Mutations in a minibinder against a DUF4065 domain-containing protein

The target is a DUF4065 domain-containing protein from Sphingomonadaceae, and the binder is a minibinder of 64 residues.

Target sequence: MGKELEHAGYSVRGIANWVLDYSESYGYSQTNMALNKLVFFVIEAVLLNSGKLLTNAKIEAWDHGPVFREVYHDFKGFGDRPIEGRASFFSTRSGQLERAQVALCPEDESEIASVLRPLIPMSASQLRALSHVENGAWDRVWSYDGFANPGMEITPEIMLAAAARRGDADEDG

Starting binder sequence: MFEVYKFFNEEERKILKEGKGFYKILLKAFENNPDLLEQAKENMKDPEYKESLVKIGKLGLKAQ

Folding the sequences together gives this model.
Amino acid sequence: MGKELEHAGYSVRGIANWVLDYSESYGYSQTNMALNKLVFFVIEAVLLNSGKLLTNAKIEAWDHGPVFREVYHDFKGFGDRPIEGRASFFSTRSGQLERAQVALCPEDESEIASVLRPLIPMSASQLRALSHVENGAWDRVWSYDGFANPGMEITPEIMLAAAARRGDADEDG
Amino acid sequence: MFEVYKFFNEEERKILKEGKGFYKILLKAFENNPDLLEQAKENMKDPEYKESLVKIGKLGLKAQ
């Protein structure tokens, strides 16, 4: 509607688990580093394509690319090995750990799947390199002040601004 | 950038050339990284892979 972003408000843990399930359905496993990049690209692509912010979770610029701190923390135990579990949360309602889930509407599900399909065959190092693209959202934050302020936020405004600049640069060849 | 277009018909190429946003990031990655390009060429054997690229291109057109 107006000029403001649409906010879907999905749990980033839920999205992360959905990404892992999607990857597994094609026979691909993912590491913690790869997962964080995949979720970032999902959020960025949907924002750029549809003006919709899928999650309110903070995106941080780390040395190895964009990170969702809670997703990184949940899968830290696997180190750099393939993830073999799913993120959970403690439910005060049930008194138990429950698997984080997300009920994606059909349009969001279709769009997320389209973004993921070409990405899930990539290695963690390839995804990291893609997240570092010159003049991209991560690069703007990291190159400007990232090493002086580790964990600086990559905001929706930064993602939109970076995409606009890349469009101009592509026209120049 | 022309290498990946070889896998698409004329209508699809038009969509992909006009696409913006995330699709441009992906195209540049394929152009600049021979290992990614070879991986993409192999994955083009899967129609769902090709369809996903066209869908991303179409979505990018709607973003403006």

Both the complexes and the binding outcomes described here were computed from models of target and binder, not measured.

Trial 1 joined two mutations, p.Ala29Gln/p.Ile56Val, the first in the binder's third helix and the second in its fifth. Predicted affinity was essentially unchanged, so the starting design remained the parent sequence. Ala29 had made only slight contact with the target's Leu130, and Gln29 did little more, brushing Leu130 and Val133. Ile56 had lain against the target's Ser114, Val115 and Pro118; the shorter Val56 kept the first two and lost Pro118, while the binder's Leu26 gained contact with Leu119. A likely reason for the small effect is that valine is still a greasy side chain, only slightly smaller than isoleucine.

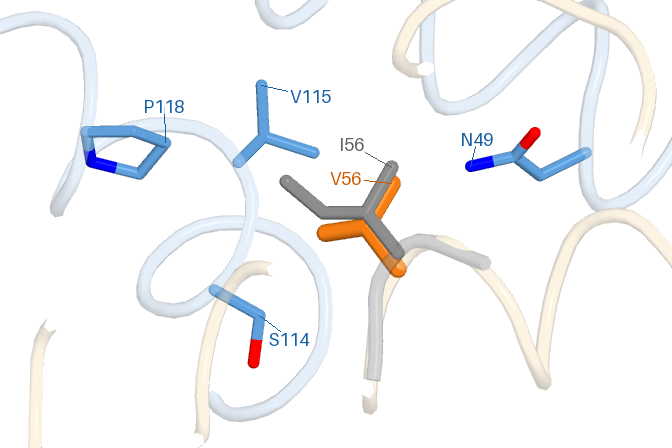
Close-up of p.Ile56Val with the target's Ser114, Val115 and Pro118, the old side chain in gray, the new one in orange and the target's residues in blue. Dashes in these pictures mark polar contacts in a single prediction; the text goes by what most predictions agree on, which may be fewer bonds.

Trial 2 made a single mutation, p.Ala63Ser, near the end of the fifth helix. The predicted effect was neutral, and the parent sequence stayed as it was. Ala63 had rested against the target's Asn49. Ser63 kept that contact and added a hydrogen bond from its side chain to the backbone of the target's Leu48. The extra bond brought no predicted gain, perhaps because a polar group must give up water to make it.

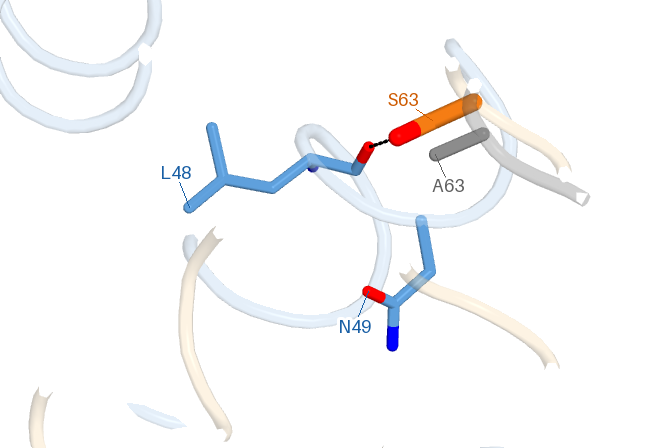
Close-up of p.Ala63Ser beside the target's Leu48 and Asn49.

Trial 3 returned to the same position with p.Ala63Gly. Again the design was neither a better nor a poorer predicted binder, and alanine was retained. Glycine has no side chain to lay against the target's Asn49, but in the model the two residues were joined by a hydrogen bond between their backbones. One contact had replaced another, which may be why the prediction hardly moved.

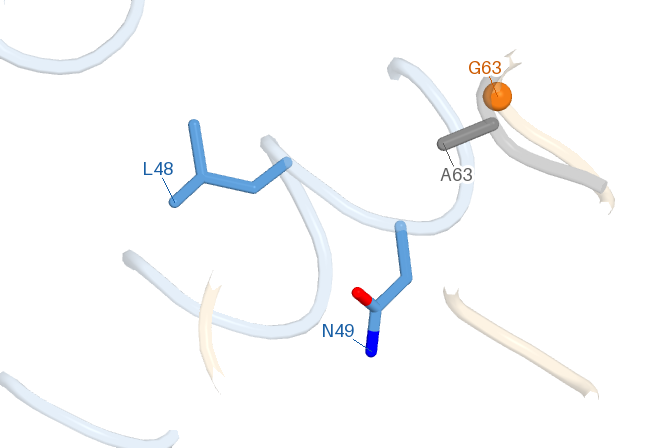
Close-up of p.Ala63Gly beside the target's Leu48 and Asn49.

Trial 4 combined p.Phe22Val/p.Ile56Leu, on the third and fifth helices. Predicted affinity was lower, and neither mutation was carried forward. Phe22 had filled a greasy patch made by the target's Phe41, Ala45, Val115 and Leu119, whereas Val22 reached only Phe41. Leu56 kept no more than a light touch on Pro118, having lost Ser114 and Val115. The loss of greasy contact at both positions probably contributed, but the trial cannot say which mutation cost more.

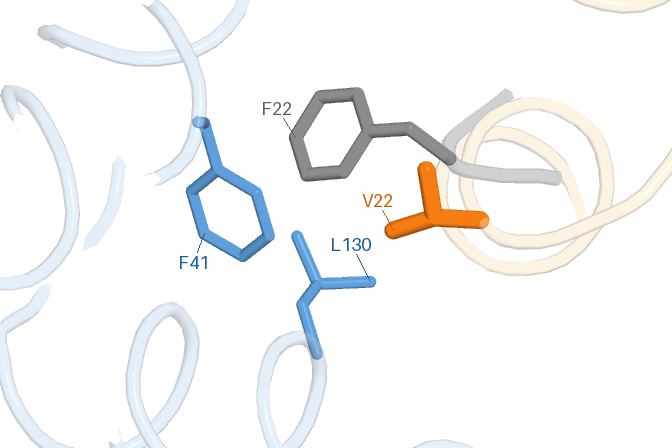
Close-up of p.Phe22Val with the target's Phe41 and Leu130, the old binder laid onto the new pose.

Trial 5 tested p.Leu59Pro, in the middle of the fifth helix. The predicted effect was close to nil, and Leu59 stayed in the parent sequence. Leu59 had packed on the target's Asn49 and Glu111; Pro59 only grazed Asn49. The neighboring Gly60 gained a backbone-to-backbone hydrogen bond with Asn49, while Ile25 lost its contact with Leu130. Proline usually disturbs a helix, so the neutral prediction is surprising, and the contacts do not fully account for it.

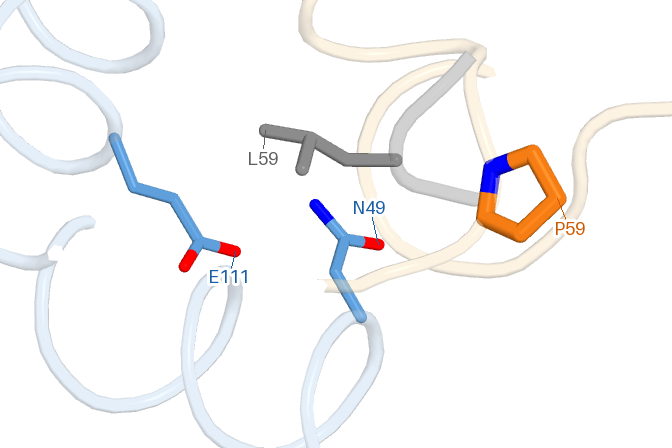
Close-up of p.Leu59Pro with the target's Asn49 and Glu111.

Trial 6 introduced p.Ser52Tyr, also on the fifth helix. This was a much poorer predicted binder, and serine was kept. The small Ser52 had sat against the target's Ser114 and Arg117. For Tyr52 the model gave no dependable position, so no new contacts can be read from it. The likely problem is size: a large aromatic ring took the place of a very small side chain where the two proteins already met.

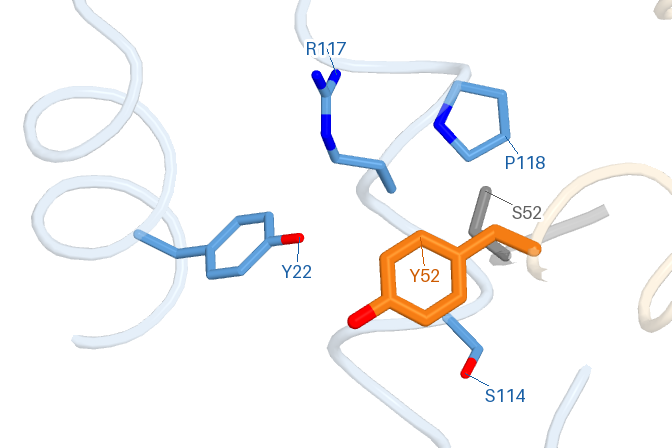
Close-up of p.Ser52Tyr near the target's Tyr22, Ser114, Arg117 and Pro118.

Trial 7 paired p.Leu53Gln/p.Ile56Met, two neighbors on the fifth helix. Predicted affinity fell sharply, and the parent sequence did not change. Leu53 had packed on the target's Pro118, and Ile56 on Ser114, Val115 and Pro118. Neither replacement could be placed reliably by the model. Putting a polar glutamine where a greasy leucine had met proline may have hurt, but the two mutations were never separated, so the blame cannot be divided.

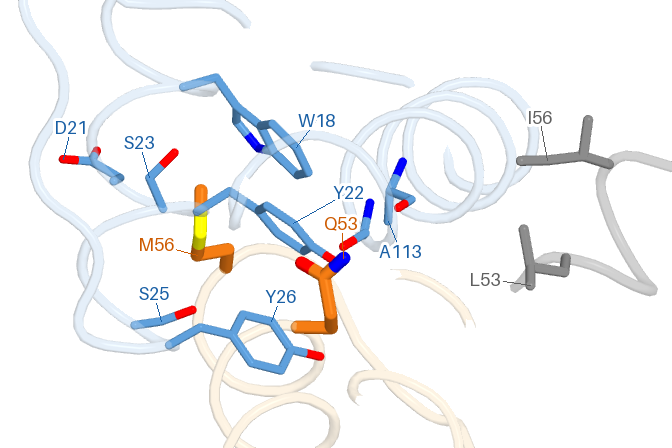
Close-up of p.Leu53Gln/p.Ile56Met laid onto the earlier design's pose, with the target's Trp18, Tyr22, Tyr26 and Arg117 among the residues drawn.

Trial 8 made p.Asn43Tyr, toward the end of the fourth helix. The predicted effect was strongly negative, and Asn43 remained. Asparagine had touched the target's Tyr28 and Pro121 only lightly, so little was there to lose. The position of Tyr43 was left unresolved by the model. The more probable cause is therefore the bulk that was added, not the contact that was removed.

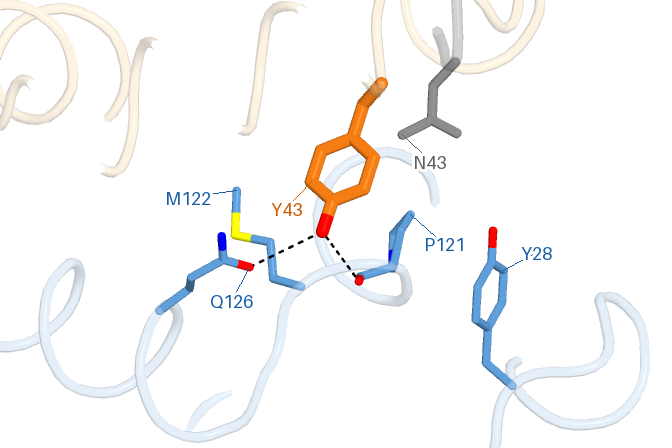
Close-up of p.Asn43Tyr with the target's Tyr28, Pro121, Met122 and Gln126.

Trial 9 changed p.Ile25Phe, on the third helix. Predicted affinity was higher, and Phe25 became part of the parent sequence. Ile25 had packed on the target's Leu130 and Arg166. Phe25 kept Leu130, gave up Arg166 and took on Phe41 and Val133, while the binder's Leu36 also gained contact with Leu130. The larger, aromatic side chain probably covered more of this greasy part of the target.

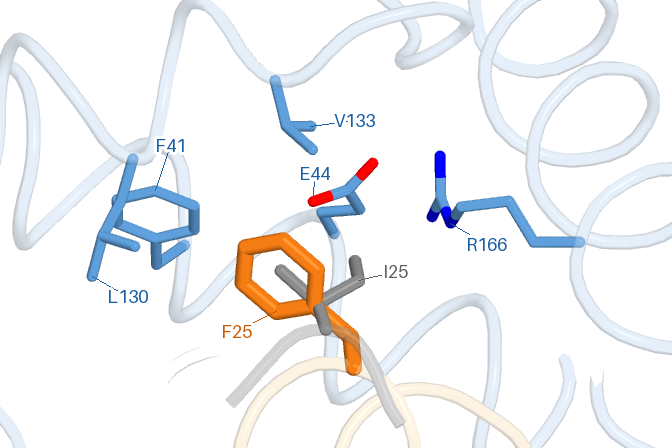
Close-up of p.Ile25Phe with the target's Phe41, Leu130, Val133 and Arg166.

Trial 10 added p.Ala29Thr/p.Asp46Glu to the new parent sequence, one on the third helix and one in a loop. The pair made a poorer predicted binder, and both mutations were dropped. Thr29 made firmer contact with the target's Leu130 than Ala29 had, and Glu46 preserved the salt bridge to Arg117. Phe25 gained contact with Arg166, while Leu36 lost Leu130. These contacts, mostly kept or improved, do not clearly explain the decline, and the two mutations were not tested apart.

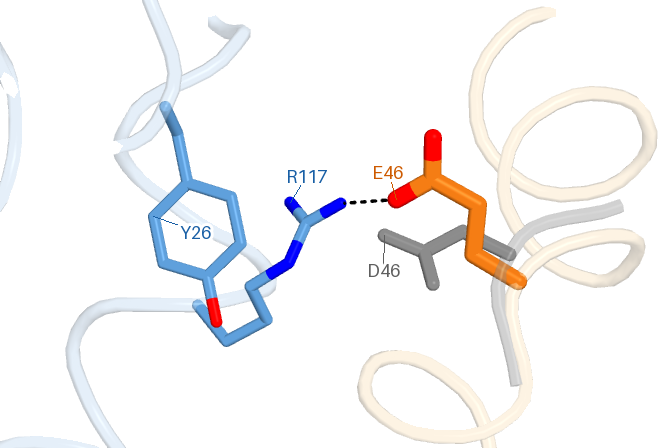
Close-up of p.Asp46Glu with the target's Tyr26 and Arg117.

Trial 11 made p.Lys62Leu, near the end of the fifth helix. Predicted affinity held steady, and lysine was retained. Neither Lys62 nor Leu62 had a lasting contact with the target. With nothing to touch, the swap of a charged side chain for a greasy one had no evident way to alter the interface directly.

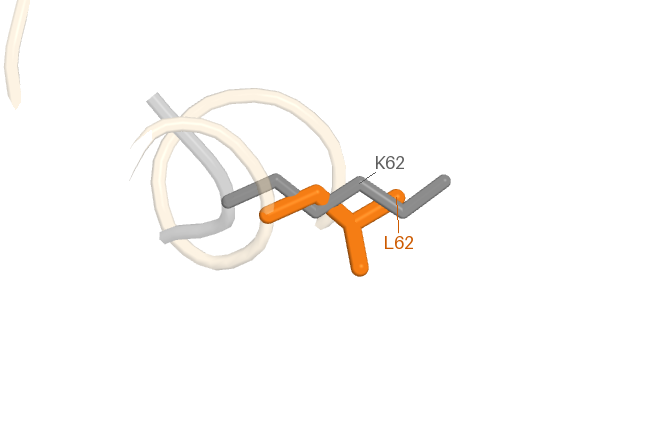
Close-up of p.Lys62Leu, where no target residue is close enough to be drawn.

Trial 12 tested p.Tyr49Glu, at the start of the fifth helix. This was a far poorer predicted binder, and Tyr49 stayed. The tyrosine had packed on the target's Arg117 and Pro118. Glutamate carries a charge opposite to that of Arg117, so a new attraction was conceivable, but the model found no settled position for it. The loss of a broad aromatic surface over arginine and proline is the likelier explanation.

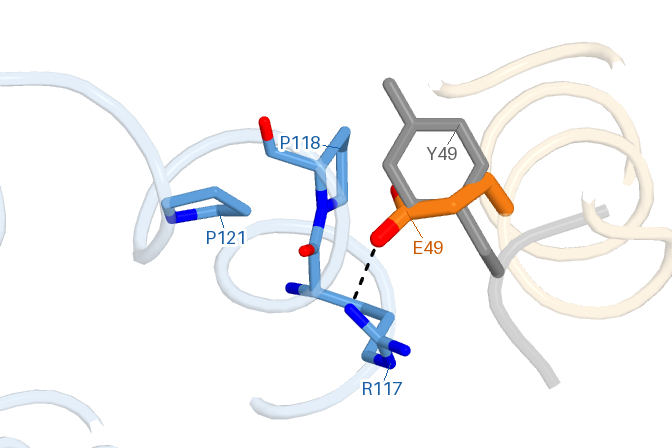
Close-up of p.Tyr49Glu with the target's Arg117, Pro118 and Pro121.

Trial 13 placed a charge on the fifth helix with p.Ile56Arg. The predicted effect was negative and large, so isoleucine was kept. Ile56 had packed on the target's Ser114, Val115 and Pro118, and Arg56 held no steady contact at all. The damage spread: Phe25 lost Phe41, and Leu59 lost both Asn49 and Glu111. A long, charged side chain was probably a poor replacement for a greasy one in the middle of this contact surface.

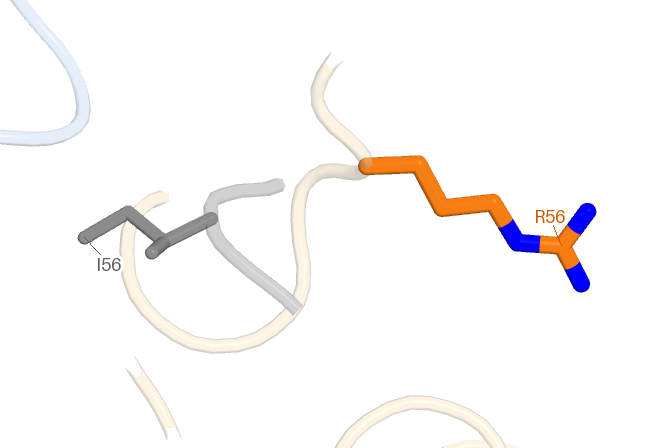
Close-up of p.Ile56Arg with the old binder laid onto the new pose, where no target residue is close enough to be drawn.

Trial 14 tried p.Ala63Ser again, this time with Phe25 in the parent sequence. Predicted affinity was once more about level, and Ala63 was retained. As before, Ser63 stayed against the target's Asn49 and its side chain formed a hydrogen bond to the backbone of Leu48. The change at position 25 had not made this added bond any more valuable in the prediction.

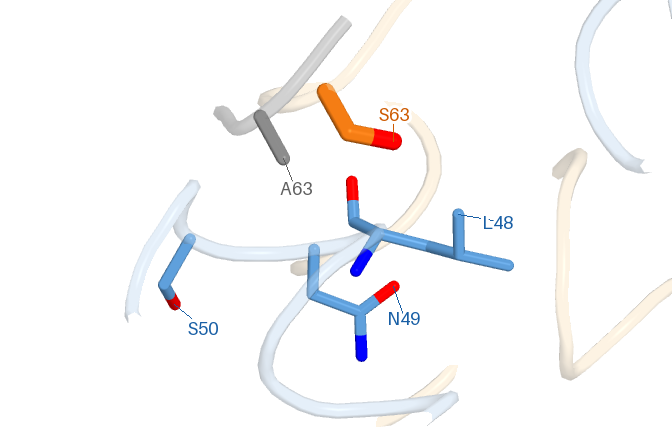
Close-up of p.Ala63Ser in the parent sequence carrying Phe25, with the target's Leu48, Asn49 and Ser50.

Trial 15 joined p.Glu48Asp/p.Leu59Tyr, both on the fifth helix. Together they gave a better predicted binder, and both entered the parent sequence alongside Phe25. Asp48 kept the hydrogen bond that Glu48 had made to the target's Tyr26. Tyr59 kept the packing on Asn49 and Glu111 and added a hydrogen bond to Ser110, while the binder's Lys55 lost its own bond to Ser110. Tyrosine can pack and hydrogen-bond at once, which may have helped, but the gain belongs to the pair.

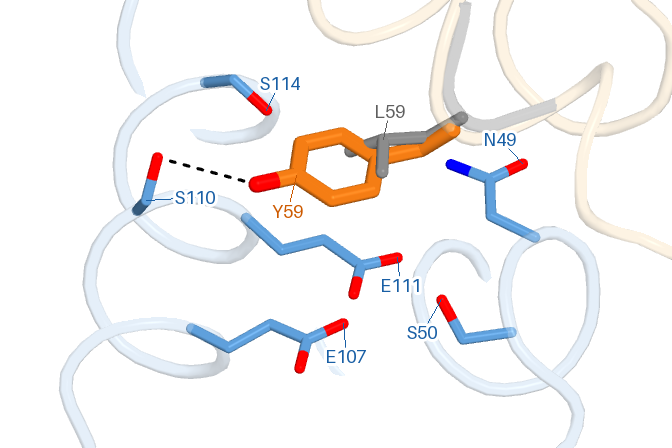
Close-up of p.Leu59Tyr with the target's Asn49, Ser110, Glu111 and Ser114 among the residues drawn.

Trial 16 combined p.Asn33Leu/p.Asn43Tyr, in a loop and on the fourth helix. Predicted affinity dropped steeply, and neither was kept. Asn33 had only skimmed the target's Leu130, and Asn43 had only skimmed Tyr28 and Pro121; neither new side chain was placed dependably. Since p.Asn43Tyr alone had been just as unfavorable in an earlier parent sequence, its bulk probably weighed here too. The share due to Leu33 is unknown.

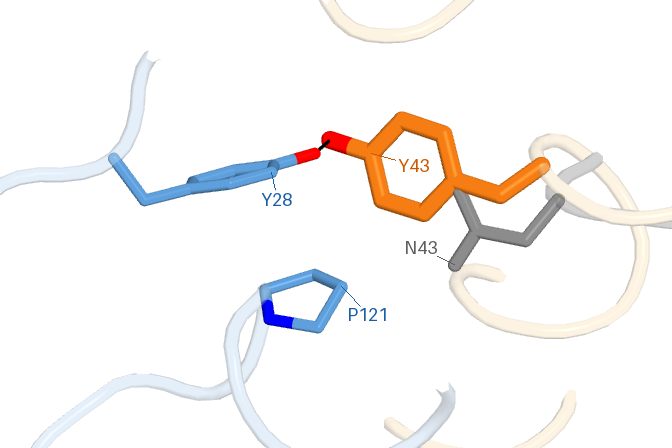
Close-up of p.Asn43Tyr with the target's Tyr28 and Pro121.

Trial 17 replaced the newly added tyrosine with p.Tyr59His. The result was predicted to bind about as well, and Tyr59 stayed. His59 still packed on the target's Asn49 and Glu111 but lacked the hydrogen bond to Ser110. That bond therefore seems to have counted for little in the prediction, and the shared packing of two aromatic side chains may matter more.

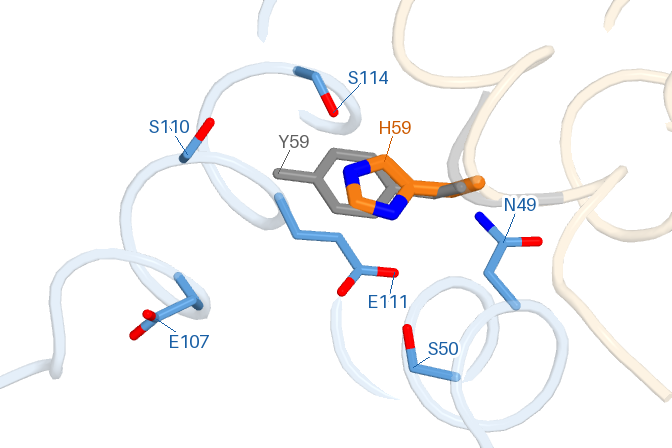
Close-up of p.Tyr59His with the target's Asn49, Ser110, Glu111 and Ser114 among the residues drawn.

Trial 18 made p.Tyr23Ile, on the third helix. Predicted affinity was higher, and Ile23 joined the parent sequence. Neither Tyr23 nor Ile23 had a steady contact with the target, so the contacts do not explain the gain. An indirect effect through the binder's own structure is possible, but nothing in the interface shows it.

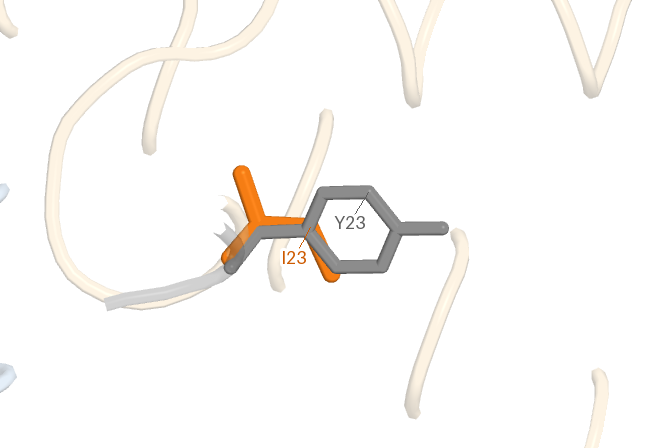
Close-up of p.Tyr23Ile, where no target residue is close enough to be drawn.

The best design overall was the one from trial 18, carrying p.Tyr23Ile/p.Ile25Phe/p.Glu48Asp/p.Leu59Tyr. It was predicted to bind far better than the starting design.

Final binder sequence: MFEVYKFFNEEERKILKEGKGFIKFLLKAFENNPDLLEQAKENMKDPDYKESLVKIGKYGLKAQ

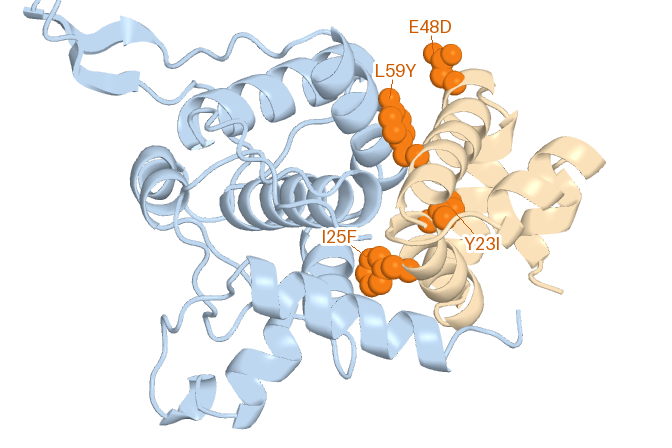
The whole final complex, with the target in pale blue, the binder in pale orange and the side chains that differ from the start as orange spheres.

What the predictions favor for this target is a greasy core with polar contacts around it. On the binder's third helix, Phe22 met the target's Phe41, Ala45, Val115 and Leu119, and Phe25 met Phe41, Leu130 and Val133. Phenylalanine was clearly favored over isoleucine at position 25; at position 22, valine was tried only beside another mutation, so the case for phenylalanine there is weaker. On the fifth helix, position 56 called for a compact, greasy side chain: valine appeared tolerable, arginine was strongly disfavored, and leucine and methionine were seen only in unfavorable pairs. Tyr49 should stay aromatic over Arg117 and Pro118, since glutamate fared badly.

Around this core, Asp46 paired with the target's Arg117 and Asp48 bonded to Tyr26, though neither was tested alone. Position 59 was forgiving, with tyrosine and histidine predicted about equal, and position 63 accepted alanine, serine or glycine. Bulk is best avoided at positions 43 and 52, where tyrosine was predicted to be very harmful. Finally, extra hydrogen bonds brought no reliable predicted gain, and the benefit at position 23 is a reminder that a residue away from the target can still matter.